The target is an orotate phosphoribosyltransferase from an unclassified Bacteroidota bacterium, possibly just one domain of it. The site is a largely hydrophobic surface formed by helices, strands and loops, with charged residues around its rim. A 72-residue helical minibinder lies against it, mainly through its first helix. All structures and binding outcomes here are predictions, with no affinity measurements behind them.

Target: MKIIKSNKQTICTPNNVIFNFLNDFNNFKLLLPDKVINWNCSTNNCSFKIQGLADIALSIDENIEYENITYKSEKPSPFAFKLKTNIVQIDINNSEVQIVIEADLNIMMEAIITTPLTNFVNILVDKLKNYSENNLNT

Starting binder: DEDDDALLDFAFAANIVYSIRLFEELEETDDEETREEIKEEAKEAIDRLLAEDNPVFAPYEEKFKKARAGLN

Predicted complex (target, then binder):
Amino acid sequence: MKIIKSNKQTICTPNNVIFNFLNDFNNFKLLLPDKVINWNCSTNNCSFKIQGLADIALSIDENIEYENITYKSEKPSPFAFKLKTNIVQIDINNSEVQIVIEADLNIMMEAIITTPLTNFVNILVDKLKNYSENNLNT
Amino acid sequence: DEDDDALLDFAFAANIVYSIRLFEELEETDDEETREEIKEEAKEAIDRLLAEDNPVFAPYEEKFKKARAGLN
């Protein structure tokens, strides 16, 4: 099991607001770069394709209200993983957020995936920060 | 742009990992019909990797070309 963590970001948005945004996959597309195609979702499930290279499918797995939400990979995703968003309340208007990937990979696969996946989750947490601060505080 | 490049690098890395898992699954599968399904999926995955250049894939390209030829 490989663990890959994003940078921690301080987001000027209450923890409950961030949690409620992430607890609905209709909102998740707003965090994805433009190369995502074939987006299809419901509240609890989504699927999309990254430019003809990778098919990703996710479902809501479990959560701790306002503190954590976990997405679980579904077939036809390339490998089994969980995407966890940890939300720590700093104060009433500010949260610290980190995205953590738990992936079922052997050592060779870890060597291939670690840098690209780390870069991608850092982009995701940055987009979450930007979207939240620009759209969810108003 | 930069976000799109990072997404593509991840997609290539993910497809490389997917292809390796297909080969691992193929080694563990005895049912001939299932083996042929895995081989076809592996061909498609590798063909997507070979269709364009990417720095994540470049170090593995020759190994995958060889593996692709072996699936025919």

Each design applies one or more swaps to the incumbent, the best binder so far, and is compared with it.

## Design 1: D3→W/V17→K

Binder D3 forms a salt bridge with target K127, and V17 sits against target F79 and M109. The design is predicted to bind worse. W3 spreads over target L32, F120 and L124, but the salt bridge is gone, and K17 brings charge among hydrophobic side chains. Either could be the cost.

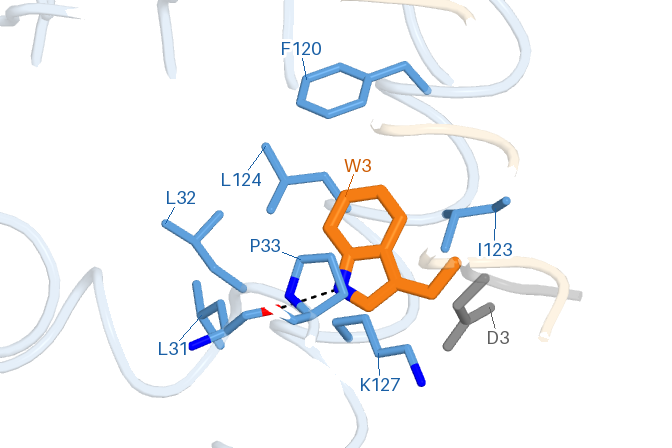
D3→W beside target L32, F120 and K127, with the old side chain gray, the new one orange and target residues blue. In every panel, a dashed line is a polar contact in that particular model; the text follows the consensus of the predictions, so the two can differ.

## Design 2: E52→Q

E52, in a binder loop, makes no steady contact with the target. Computed binding is essentially unchanged, so the incumbent stays. Q52 only grazes target L53, probably too peripheral for its charge to matter.

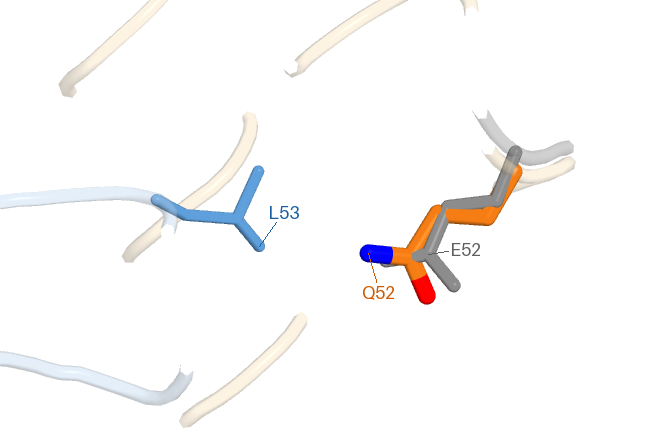
E52→Q near target L53.

## Design 3: D4→Q/A13→W

Binder D4 hydrogen-bonds to the backbone of target D34, close to that residue's own negative charge. A13 nestles against target I112, I113 and P116. Computed binding goes down sharply. Q4 bonds to the target's K35 backbone, while W13 misses I113, and binder V56 and Y60 lose their target contacts. The indole may wedge the surfaces apart, though neither swap is tested alone.

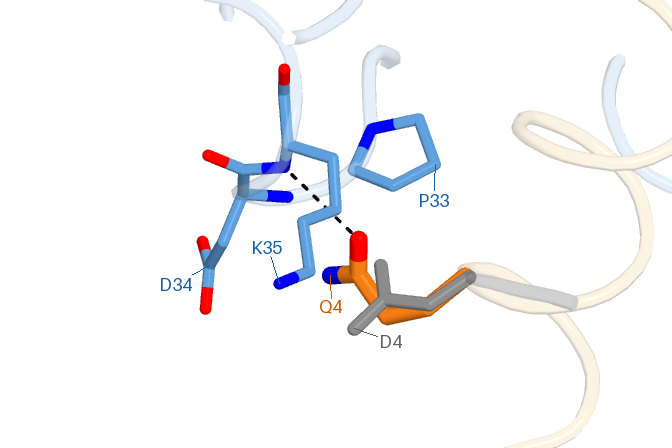
D4→Q with target P33, D34 and K35.

## Design 4: F10→L

Binder F10 lies among target I50, I113, P116, L117 and F120. Predicted binding holds level, and the swap is not kept. L10 retains all but I50, suggesting that this pocket needs hydrophobic bulk but not necessarily a ring.

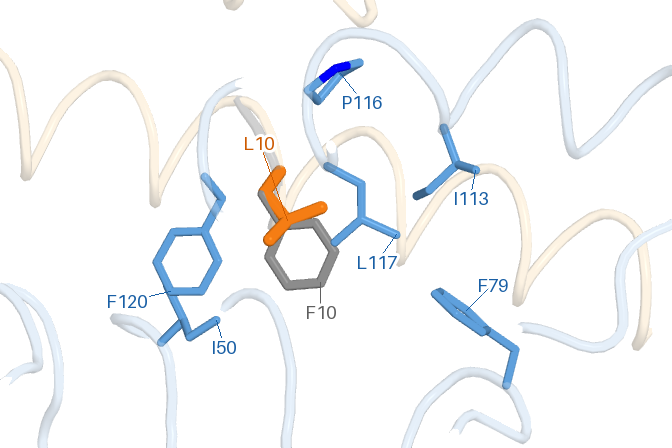
F10→L among target I50, I113, L117 and F120.

## Design 5: D4→K/A11→E

Binder D4 touches target D34 and K35, and A11 rests on target I50 and L53. This design is expected to be a weaker binder. E11 gains a salt bridge with target K35, but K4 makes no steady contact and binder D3 loses its own bridge. The new ion pair may not repay those losses or the placing of a carboxylate against hydrophobic residues.

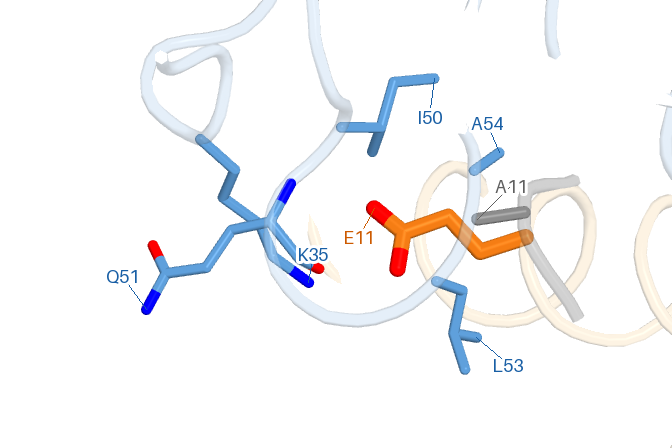
A11→E with target K35, I50 and L53.

## Design 6: V17→I

Binder V17 contacts target F79 and M109. With isoleucine, computed binding hardly moves, and valine stays. I17 also reaches target L105 and I113, but binder E24 loses its hydrogen bond to target N106, perhaps offsetting the extra packing.

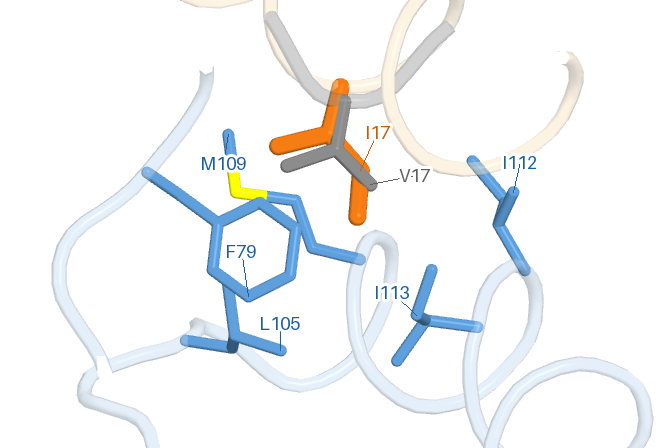
V17→I among target F79, L105, M109 and I113.

## Design 7: L8→R

Binder L8 leans on target Q51. The design is predicted to bind about as well as the incumbent, which remains. R8 keeps that contact, and the position is probably exposed enough to accommodate a charge.

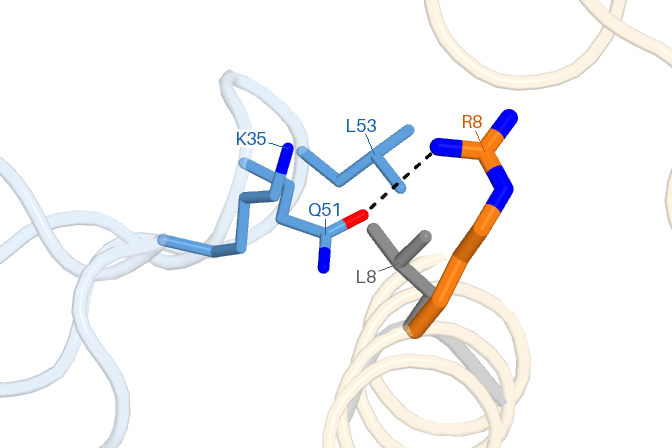
L8→R near target K35, Q51 and L53.

## Design 8: V17→I/Y18→W

Binder V17 meets target F79 and M109, while Y18 covers target P78. Again there is no real change in computed binding, and neither swap is kept. I17 makes the same trade as before, and W18 still touches only P78, so the larger ring seems to find nothing more to grip.

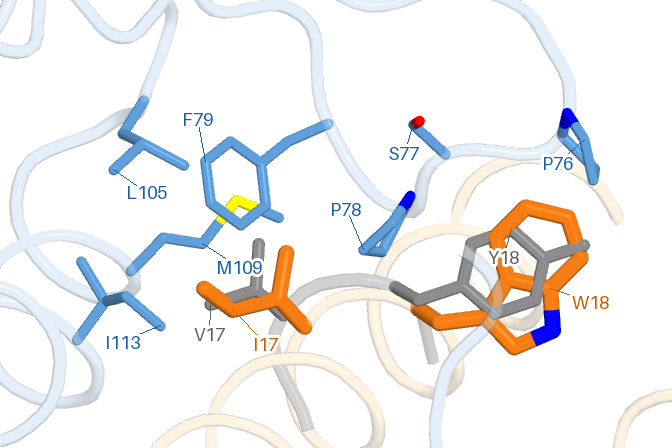
V17→I/Y18→W with target P78, F79 and M109.

## Design 9: D4→N

Binder D4 bonds to the backbone of target D34 despite the like charges. The design is predicted to bind more tightly and becomes the incumbent. N4 hydrogen-bonds to the target's D34 side chain and to the backbones of D34 and K35. Binder L7 also picks up target V36, and F10 picks up F79.

The amide likely replaces repulsion with a hydrogen-bond donor while preserving aspartate's reach. Glutamine and lysine also removed the negative charge, but they are longer and came with other swaps.

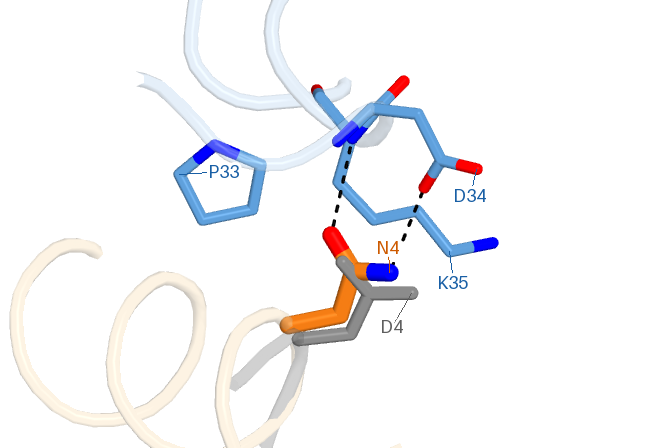
D4→N with target P33, D34 and K35.

## Design 10: A13→F/Y60→M

Binder A13 fits against target I112, I113 and P116, and Y60, on the third helix, also touches I112. A much weaker binder is expected from this pair. F13 misses I113, M60 has no steady target contact, and binder V56 comes off target P116. Crowding at position 13 is plausible, but the lost tyrosine may contribute.

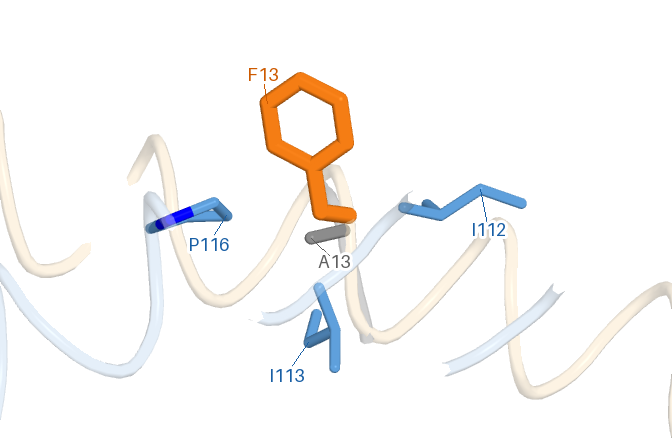
A13→F against target I112, I113 and P116.

## Design 11: F10→W/A14→L

In the incumbent, F10 touches target I50, F79, I113 and L117, and A14 touches target P78. Computed binding drops steeply. W10 gives up F79 and I113 while reaching F120, and L14 now contacts F79. Enlarging side chains a helical turn apart may overfill their shared space.

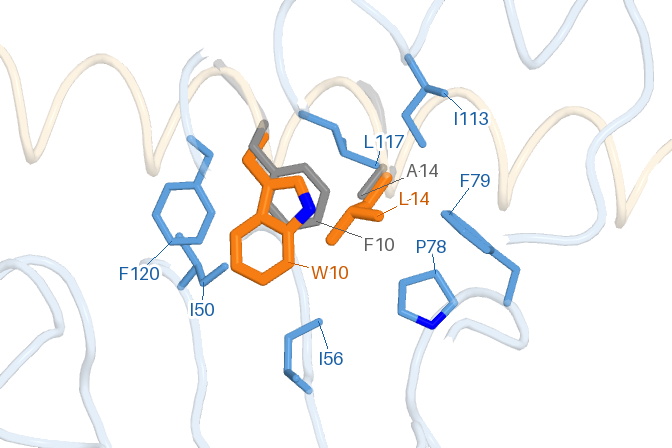
F10→W/A14→L among target I50, P78, F79 and F120.

## Design 12: F12→Q/I20→A

Binder F12 covers target L53, and I20 lies on target M108 and M109. The design is predicted to bind more weakly. Q12 only brushes L53, and A20 scarcely reaches M109. Both swaps remove hydrophobic packing, the likely cause, though their shares cannot be separated.

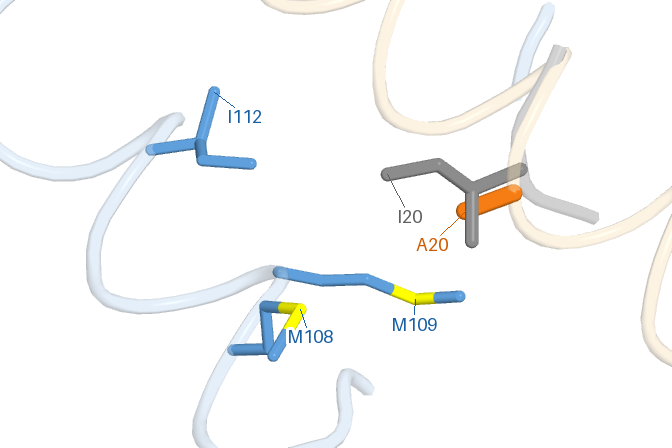
I20→A opposite target M108, M109 and I112.

## Design 13: L8→P/V17→A

Binder L8 touches target Q51, and V17 now contacts target F79, M109 and I112. Predicted binding is far worse. The binder shifts position: P8 has no steady contact, A17 keeps only F79, and binder D3 loses its salt bridge. Proline lacks the backbone NH a helix needs and may distort it, while alanine probably leaves a gap.

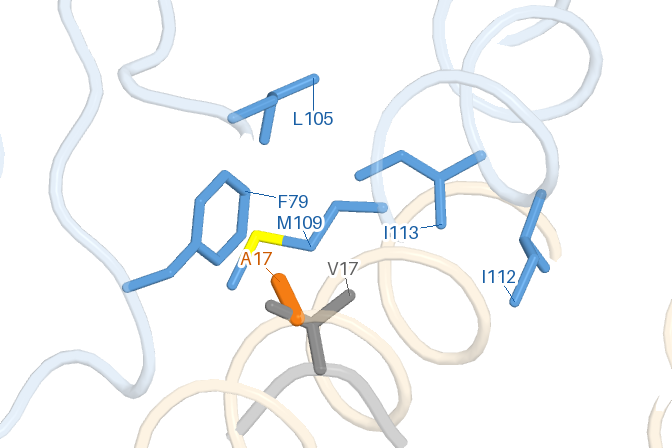
V17→A near target F79, M109 and I112.

## Design 14: A13→H/R48→G

Binder A13 sits against target I112, I113 and P116, while R48, on the second helix, lies on target L53. Computed binding goes down. H13 loses I113 and binder V56 loses target P116, as with the other rings here. G48 hardly reaches L53 and may also loosen its helix, so either swap could be responsible.

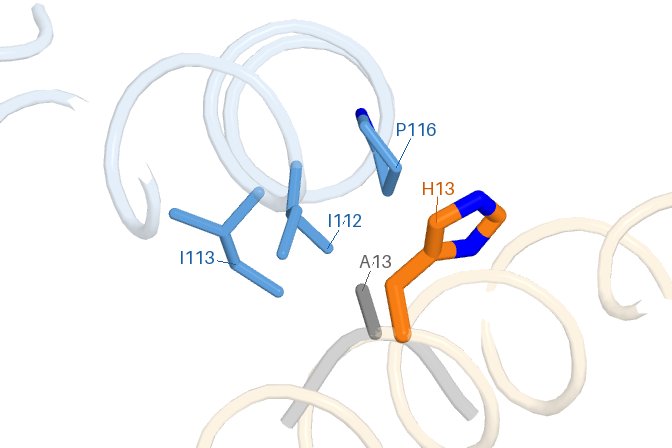
A13→H against target I112, I113 and P116.

## Design 15: A14→M/E24→I

Binder A14 contacts target P78, and E24 hydrogen-bonds to target N106. The result is expected to be a weaker binder. M14 extends to target I56 and F79, but binder F10 loses F79 and I113, and I24 cannot make the hydrogen bond. Methionine may be displacing its neighbor more than adding useful packing.

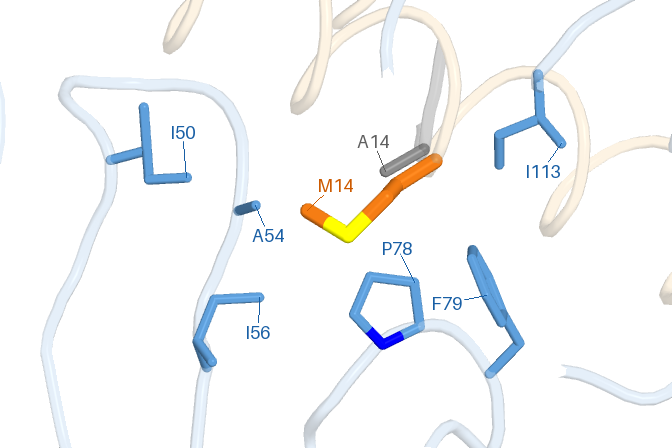
A14→M among target I56, P78 and F79.

## Design 16: F10→W/A13→E

Binder F10 and A13 both touch target I113, with F10 also against F79. This design is predicted to bind much more weakly. W10 reaches target I56, P116 and F120 but leaves F79, and neither new residue contacts I113. An oversized ring and a charge on a hydrophobic patch are both plausible causes.

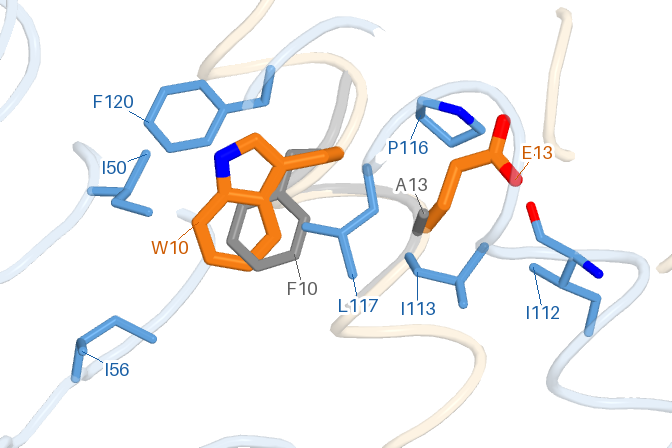
F10→W/A13→E with target I56, I112, I113 and P116.

## Design 17: N15→M/I20→M

Binder N15 hydrogen-bonds to the backbone of target L53, and I20 rests on target M108 and M109. Computed binding goes up, and both swaps enter the incumbent. M15 lies across target L53, A54 and P78, while M20 adds target I112. Binder R48 now bonds to the L53 backbone and forms a salt bridge with target D55. Flexible hydrophobic chains seem to suit these flanking positions, though neither swap can be credited alone.

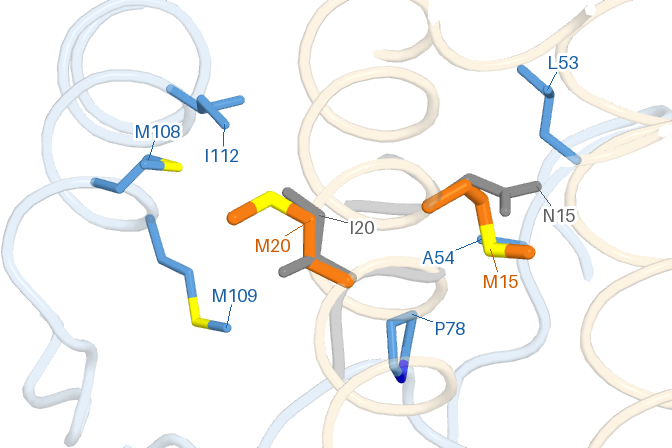
N15→M/I20→M with target L53, A54, P78, M108, M109 and I112.

## Design 18: F12→Y

Binder F12 lies against target L53. Tyrosine leaves predicted binding about where it was and is not kept. Y12 preserves the contact, and its hydroxyl apparently adds nothing.

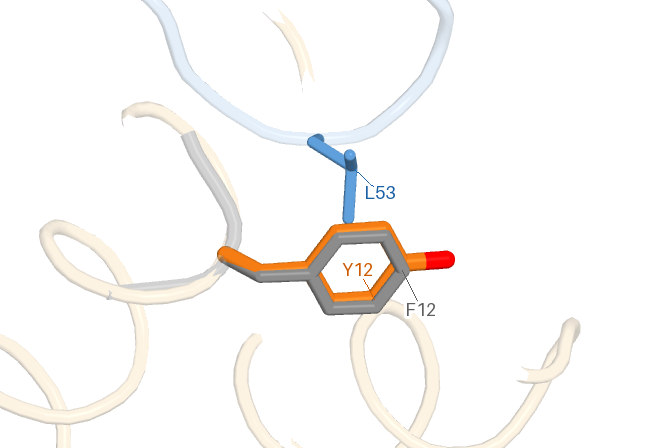
F12→Y beside target L53.

## What this target wants

The best design overall is design 17, which carries D4→N/N15→M/I20→M. It is predicted to bind better than the starting binder, with a confidently modelled interface.

Final binder: DEDNDALLDFAFAAMIVYSMRLFEELEETDDEETREEIKEEAKEAIDRLLAEDNPVFAPYEEKFKKARAGLN

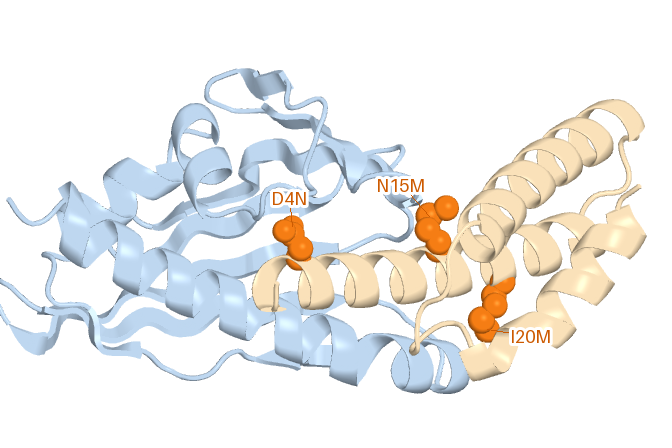
The final complex, with the target pale blue, the binder pale orange and the side chains changed from the start as orange spheres.

The predictions favor a hydrophobic face on the binder's first helix, with L7 and F10 against the target surface around I50. Leucine serves equally at binder position 10, and valine or isoleucine suits position 17, against target F79 and M109. Positions 11, 13 and 14 appear best left as alanine, although every replacement there came with another swap.

On the flanks, the predictions favor methionines at binder positions 15 and 20, tested together, and accept either aromatic tried at 12 and at 18. At the polar rim, asparagine at position 4 facing target D34 is the only single swap predicted to help. The salt bridges from binder D3 to target K127 and from binder R48 to target D55 look worth keeping, while positions 8 and 52 tolerate arginine and glutamine respectively.

The predictions argue against bulk at binder positions 13 and 14, tryptophan at 10, charges on the hydrophobic face, proline within the helix, and trimming 17 or 20 to alanine. These warnings all rest on paired swaps, but they suggest that a larger side chain pays only where it leaves its neighbors seated on the target.